# Fitting a nanobody to a VCBS repeat-containing protein

The target is a VCBS repeat-containing protein from the Bacteroidota/Chlorobiota group, possibly a single domain of it. Its binding site spans helix, strand and loop, with greasy side chains set among polar and charged ones. A binder has to cover the nonpolar surface while compensating every polar group it takes away from water.

Target sequence: MRVFIFLLILLPVNGLAQELPEWARQRLKAHENIFEVNNDFNPIFYVADFDGDDIPDIAIAVKNKLRDNMSGIIFYLGNETYFLAGGANGFGNAGGDFSWVDEWKIFDKEKTYQITFKENGDIEGDEEVLLNNPAISIRQTEGSGGLIYFNGEKFIWIHQGG

Starting nanobody (VHH): QVQLQESGGGLVQAGGSLRLSCAASGRTSSNMIMGWFRQAPGKEREFVAAVSWGGGTTYNADSVKGRFTISRDNAKNTVSLQMNSLKPEDTAVYYCAAIDLTYGTGDAYDYWGQGTQVTVSS

Predicted starting complex, target first:
């Protein structure tokens, strides 16, 4: 007779939570009447050099409490600027509410594609896009999505469809 | 750019009411949030209430919930704060502030008024 002992390790109540860097926590606290962290996203943030200036930046999943808790991503850049994608701020074909997103991650490759469109709005095809900065990918699993990418001047949406 | 000018401050007895107004001039947008902060002597500036410019949704700090009402008037480009059931602890300089959620810099809100004094006597 074999006895299997499973050791269940219980984390304490104040256990291993994802913690924002102190500088980012202060930036988010300054906007606490507007945003709360959106725990439906996993993880709740990513750190990278999104604007390519060699200073760490952060992308945080948030809900906009002043606009029907619409889901979005706030970027706090190390140069003390910010940009909101979604959260009632319409952002290309991604729209203003990111509640459709069930998968998000850093995209850190030098090449990607974007969907091209005919004048009547129909899909024409795709084209290669070169990236100089890491981007945030948002999408439905095996479905529609795209990249939130800083092109050297501003954040843009790179549409990648389903 | 946006310029903000407060009005309506003054002296009032506890239990009384006061209405603050904030006139916005310059470029405004539907993505703008406008609100009120206050700072009592020797204390940190604290959030009071905010309203979204485009949708009209409001949010009040717990310390003023049920007593203060923020509203906007699209035709006059103003935001108002109706303050009822005033208490001595509401005594502070009240600042109108605005933030454009599209893109910005610096602290919590990008644009600030000069402030208006509210004094609530016992």
């Amino acid at each position: 007779m074999r006895v299997f002992i499973f050791l269940l390790i219980l984390l304490p109540v104040n256990g291993l939570a994802q913690e924002l860097p102190e500088w980012a926590r202060q930036r988010l606290k300054a906007h606490e009447n507007i945003f709360e962290v959106n725990n439906d996203f996993n993880p709740i943030f990513y750190v990278a050099d999104f604007d390519g200036d060699d200073i760490p930046d952060i992308a945080i999943a948030v809900k906009n409490k002043l606009r029907d808790n619409m889901s979005g991503i706030i970027f706090y850049l190390g140069n003390e600027t910010y940009f909101l994608a979604g959260g009632a701020n319409g952002f290309g074909n991604a729209g203003g509410d990111f509640s459709w997103v069930d998968e998000w991650k850093i995209f850190d490759k030098e090449k990607t594609y974007q969907i091209t469109f005919k004048e009547n709005g129909d899909i024409e095809g795709d084209e290669e896009v070169l990236l100089n900065n890491p981007a945030i990918s948002i999408r439905q699993t095996e479905g529609s999505g795209g990249l939130i990418y800083f092109n050297g001047e501003k954040f843009i949406w790179i549409h990648q469809g389903g | 750019q946006v310029q903000l000018q407060e009005s309506g401050g003054g002296l009032v007895q506890a239990g009384g009411s006061l209405r603050l107004s904030c006139a916005a001039s310059g470029r405004t947008s539907s993505n703008m949030i406008m609100g009120w902060f206050r700072q009592a002597p020797g204390k940190e500036r604290e959030f009071v209430a905010a309203v979204s410019w485009g949708g009209g949704t409001t949010y009040n700090a717990d310390s003023v919930k049920g007593r203060f009402t923020i509203s906007r008037d699209n035709a006059k480009n103003t935001v108002s704060l109706q303050m009822n059931s005033l208490k001595p602890e509401d005594t502070a300089v009240y600042y109108c502030a605005a933030i454009d959620l599209t893109y910005g810099t610096g602290d919590a809100y990008d644009y600030w008024g000069q402030g208006t004094q509210v004094t609530v006597s016992s």

All structures and outcomes here come from computational prediction, not from laboratory measurement. Residues are numbered sequentially along each chain, without an antibody numbering scheme, and substitutions always refer to the binder.

At the start, the binder's CDR3 runs along target E80, Y82, F83 and L84 and reaches the helix at target H31, N33 and I34. CDR2 meets the loop carrying target L66 and R67, and CDR1 touches target L66 and N89.

## Y59->M

Binder Y59, in CDR2, rests against target N33 and L66. One would expect the Y59->M variant to bind more tightly than the starting design, and it is carried forward.

Methionine keeps the contact with target N33 and trades L66 for K65. Its flexible chain may fit between helix and loop more easily than tyrosine does in these surroundings.

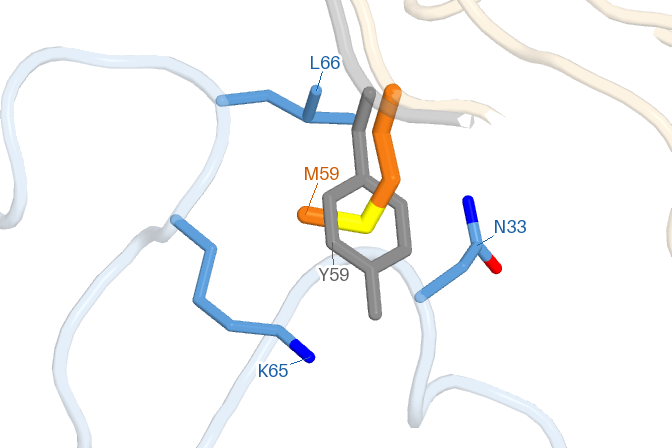
Y59->M beside target N33, K65 and L66, with the old side chain in gray, the new one in orange and target residues in blue. Each close-up shows one of several predicted models, with close polar atoms joined by dashes; the text goes by what most predictions agree on, which may be fewer bonds.

## L101->M/Y103->E

In CDR3, binder L101 packs against target I34, F35 and L84, while Y103 lies on target F83 and hydrogen bonds to the backbone of target F155. With L101->M/Y103->E in place, the binder is predicted to outperform the best design so far, and both substitutions stay.

M101 now contacts target R67 and A88. E103 gives up the F155 bond but still touches target F83, and its backbone bonds to target Y82. A closer fit along the strand could explain the gain, though neither substitution can be credited separately.

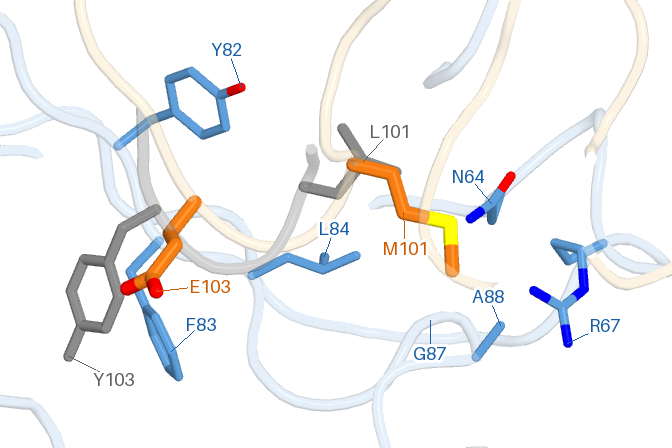
L101->M/Y103->E with target N64, R67, Y82, F83, L84, G87 and A88.

## I33->D/S52->T/Y109->M

Binder I33, in CDR1, packs against target I34 and L66, and S52 only grazes target L66 and R67. Binder Y109 covers target N33 and I34 and hydrogen bonds to N33. With I33->D/S52->T/Y109->M introduced, predicted affinity falls, so the variant is dropped.

D33 forms a salt bridge with target R67, and T52 packs against target L66 and R67. However, D33 leaves target I34, M109 scarcely reaches target N33, and binder T57 loses its bond to the target L66 backbone. The salt bridge apparently cannot repay these losses, perhaps because charges are costly to pull out of water.

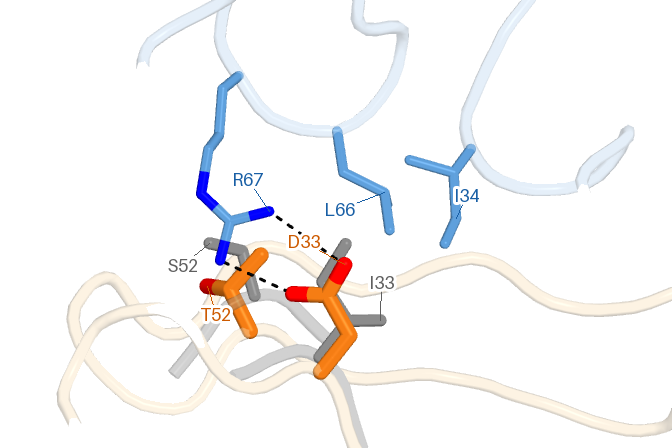
I33->D and S52->T with target I34, L66 and R67.

## G104->L

Binder G104 makes a backbone-to-backbone hydrogen bond with target Y82. For G104->L the prediction is a severe impairment, and glycine stays.

The model cannot place this variant on the target with confidence. Glycine allows close approach and backbone angles that other residues resist, so leucine probably crowds the strand or distorts the loop.

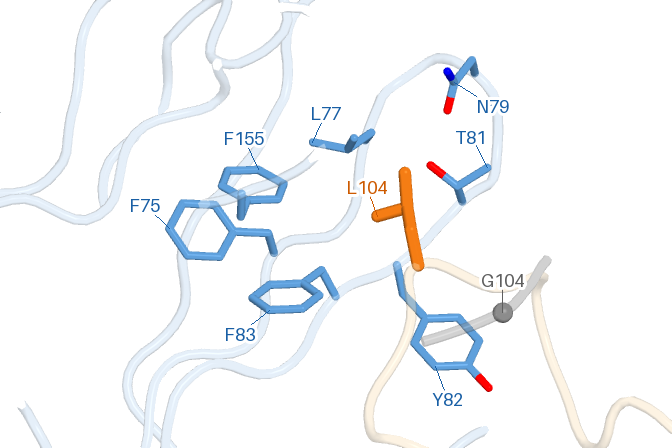
G104->L, laid onto the earlier design's pose, with target F75, L77, N79, T81, Y82, F83 and F155.

## T57->V/Y109->L/D110->G

Binder T57 touches target L66 and hydrogen bonds to its backbone. Binder Y109 bonds to target N33 while covering N33 and I34, and D110 bonds to target Y82. Versus the best design so far, T57->V/Y109->L/D110->G is probably a much weaker binder, and it is set aside.

No reliable binding arrangement emerges. Each substitution removes a side chain capable of hydrogen bonding, which may leave polar target groups without partners, but their individual shares are unknown.

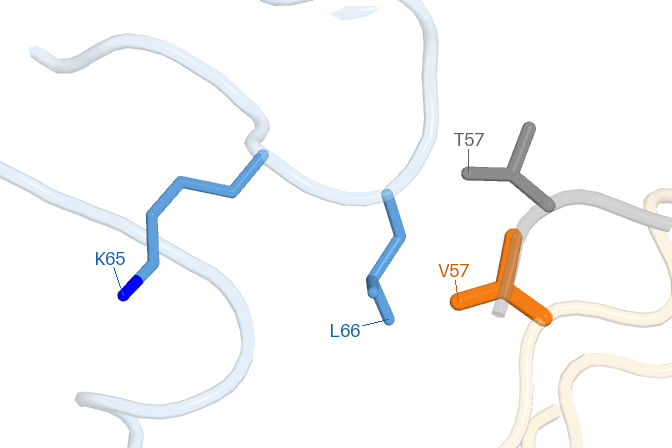
T57->V with target K65 and L66.

## I99->Y/T102->N/T105->I

Binder I99 sits against target H31, I34 and Y82. Binder T102 pairs its backbone with that of target L84 and touches target N89, while T105 brushes target E80, T81 and Y82. Per the model, I99->Y/T102->N/T105->I probably lowers affinity sharply, so none is kept.

The predicted complex is too uncertain to read contacts from. Tyrosine may be too bulky for the space between helix and strand, although either threonine replacement could also disturb CDR3.

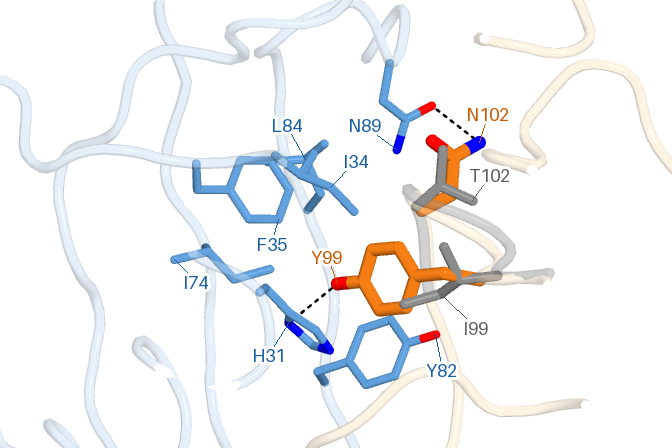
I99->Y and T102->N with target H31, I34, F35, I74, Y82, L84 and N89.

## T102->S

This variant changes only binder T102, the backbone partner of target L84 and a neighbor of target N89. One would expect T102->S to bind about as tightly as the best design so far, which remains unchanged.

Serine preserves the same contacts. Threonine's methyl group therefore seems to add little, as is reasonable for a residue that bonds through its main chain.

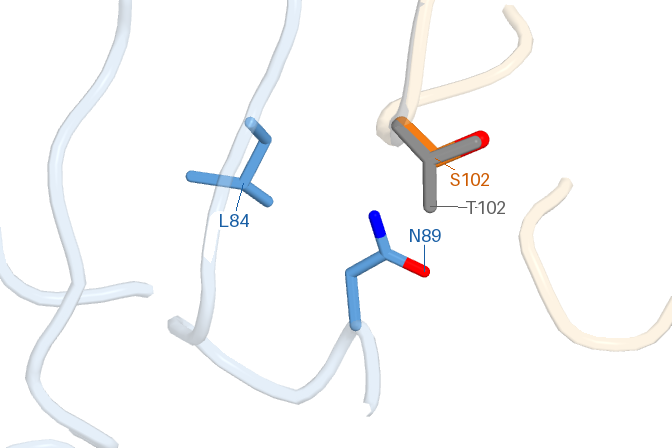
T102->S with target L84 and N89.

## M59->Y/E103->I/G104->S

Binder M59 contacts target N33 and K65. Binder E103 and G104 both bond through their backbones to target Y82, and E103 also touches target F83. With M59->Y/E103->I/G104->S in place, the binder is predicted to underperform by a wide margin, and the variant is discarded.

The model finds no convincing placement. Tyrosine at 59 was compatible with the starting complex, so suspicion falls on the CDR3 substitutions. Losing glycine would echo G104->L, but serine is not tested alone.

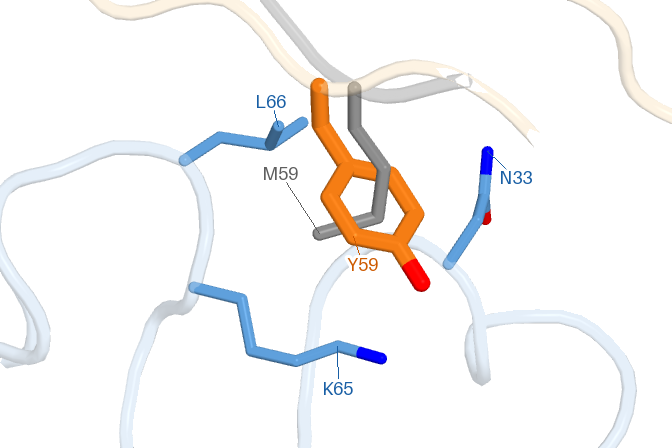
M59->Y with target N33, K65 and L66.

## I33->K

Binder I33 lies against the nonpolar side chains of target I34 and L66. With I33->K introduced, computed affinity drops steeply, so isoleucine is retained.

The variant has no dependable bound structure. Lysine would bring a charge to a greasy patch, and nearby target R67 may repel it. Together with the variant containing D33, this suggests that the position prefers a hydrocarbon.

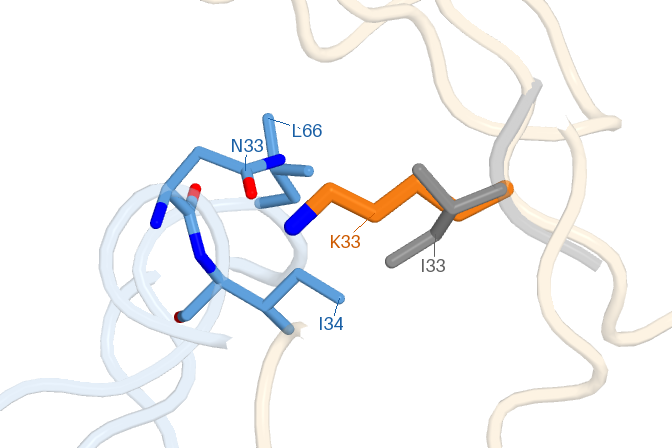
I33->K, laid onto the earlier design's pose, with target N33, I34 and L66.

## S30->D

Binder S30, in CDR1, makes only glancing contact with target R67. For S30->D the prediction is an improvement, and this becomes the best design so far.

D30 is just as peripheral, so the contacts do not explain the gain. One possibility is longer-range attraction to target R67 from a carboxylate that can stay in water.

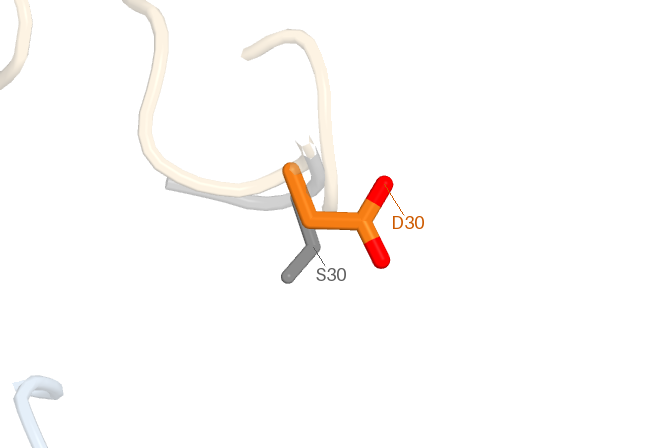
S30->D, with no target residue close enough to be drawn.

## M59->F

Binder M59 packs between target N33 and K65. Versus the best design so far, M59->F is probably the weaker binder, so methionine remains.

F59 touches target N33 but loses K65 and gains nothing in exchange. With these neighbors, the rigid ring seems unable to reach both helix and loop.

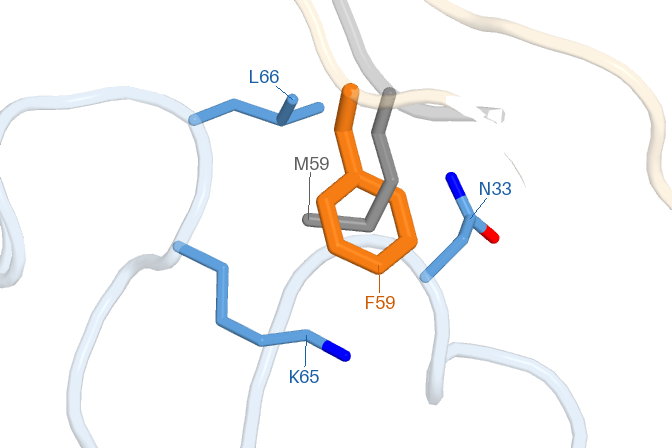
M59->F with target N33, K65 and L66.

## D100->E

Binder D100 hydrogen bonds to target Y82 through its backbone. Per the model, D100->E probably lowers affinity, and it is not adopted.

Glutamate keeps both that bond and the charge, so the contacts leave the loss unexplained. The shorter aspartate may better support the shape of CDR3.

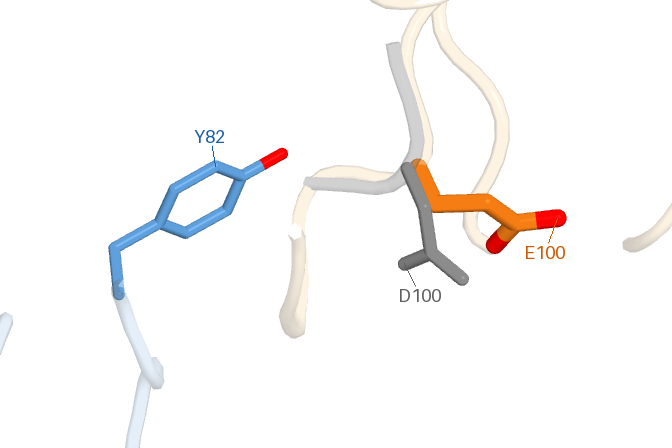
D100->E with target Y82.

## G55->S/A108->G

Binder G55, in CDR2, has no consistent target contact, and A108, in CDR3, only skims target A30 and H31. One would expect G55->S/A108->G to bind more tightly than the best design so far, and the pair is carried forward.

S55 hydrogen bonds to the backbone of target L66, and the G108 backbone bonds to target H31. Serine adds a hydroxyl, while glycine may let CDR3 settle nearer the helix. Either or both could be responsible.

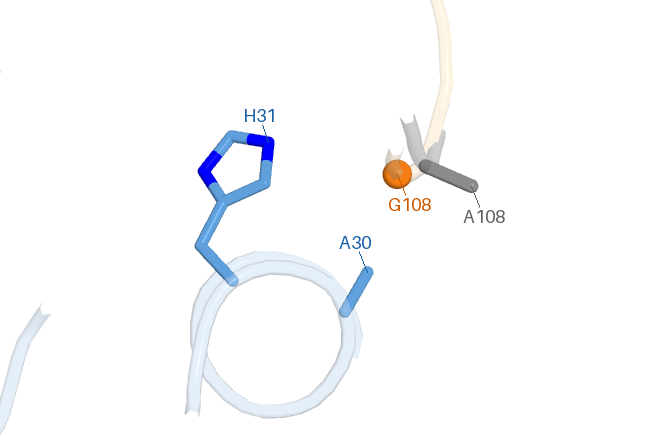
A108->G with target A30 and H31.

## G104->L with D30, S55 and G108 present

In the updated design, binder G104 still pairs its backbone with that of target Y82. With G104->L in place, the binder is predicted to fall far short of the best design so far, and the substitution is rejected.

Once more the complex cannot be modelled with confidence. Gains elsewhere apparently do not relieve the local need for glycine.

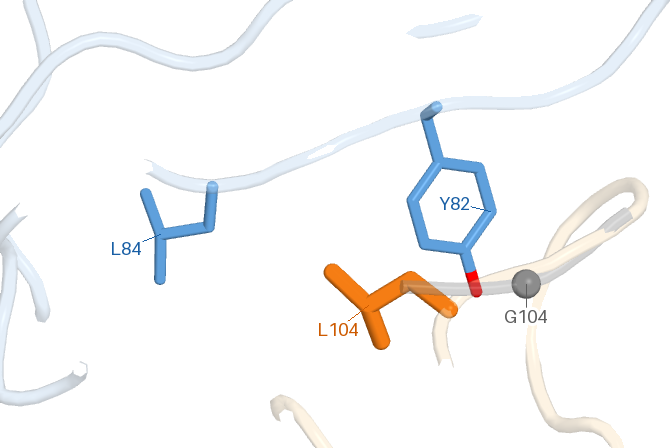
G104->L with target Y82 and L84.

## I33->L/M59->F/I99->A

At this stage, binder I33 contacts target I34 and L66, M59 contacts target K65, and I99 contacts target H31 and Y82. With I33->L/M59->F/I99->A introduced, predicted affinity rises, and all three are kept.

L33 retains target I34, F59 packs against target N33 and L66, and A99 has no lasting target contact. Binder N31 gains hydrogen bonds to target R67 and the target A88 backbone, and binder M101 moves from target R67 to I34. Binder F47 loses target N33, and S55 loses its bond to target L66.

The interface seems to have resettled, perhaps using room freed by alanine. Phenylalanine, unfavorable on its own earlier, now reaches the target L66 that position 33 has released. Its value probably depends on its neighbors, and no single substitution can claim the gain.

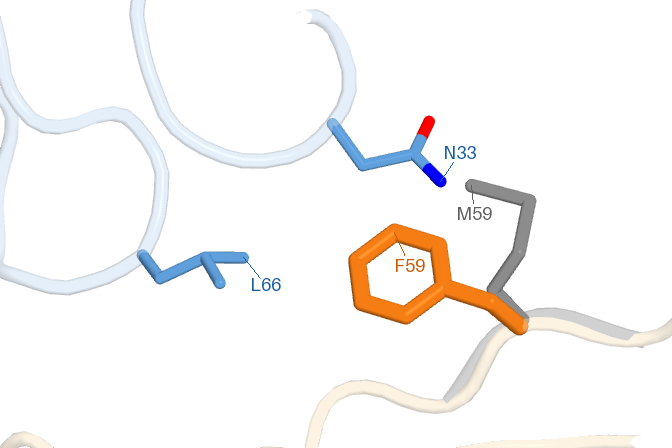
M59->F with target N33 and L66, the old binder laid onto the new pose.

## The resulting design

The I33->L/M59->F/I99->A variant is the best overall, with a confidently modelled interface and far better predicted binding than the start. Relative to the starting nanobody, it carries S30->D/I33->L/G55->S/Y59->F/I99->A/L101->M/Y103->E/A108->G.

Final sequence: QVQLQESGGGLVQAGGSLRLSCAASGRTSDNMLMGWFRQAPGKEREFVAAVSWGSGTTFNADSVKGRFTISRDNAKNTVSLQMNSLKPEDTAVYYCAAADMTEGTGDGYDYWGQGTQVTVSS

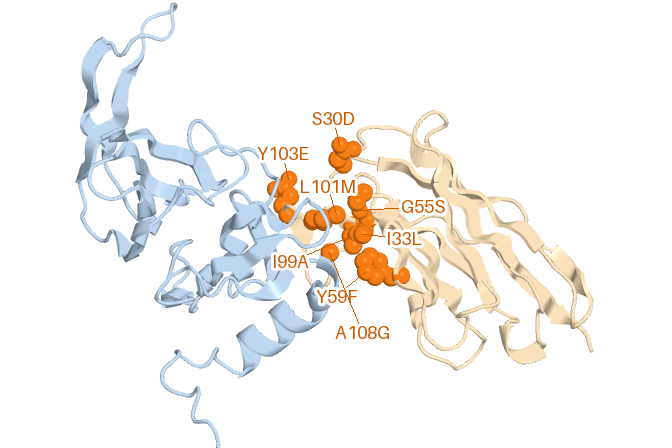
The whole final complex, with the target in pale blue, the binder in pale orange and side chains that differ from the start as orange spheres.

## What this target wants from a binder

The predictions favor a CDR3 that binds through its backbone: binder D100, E103 and G104 to target Y82, T102 to target L84, G106 to target E80, and D107 to target H31. They favor glycine at binder 104 and aspartate over glutamate at 100, while 102 accepts threonine or serine.

Around target N33, I34 and L66, they favor nonpolar packing from binder L33, F59 and M101, supported by T57, with methionine or phenylalanine at 59 depending on its neighbors. Polar residues suit the rim, where binder N31 bonds to target R67 and A88 and an aspartate at 30 is predicted to help.

The clearest things to avoid are leucine at binder 104 and lysine at 33. Aspartate at 33, bulk at 99 and removal of the polar side chains at 57, 109 and 110 also look unfavorable, though the evidence for these comes only from combined substitutions.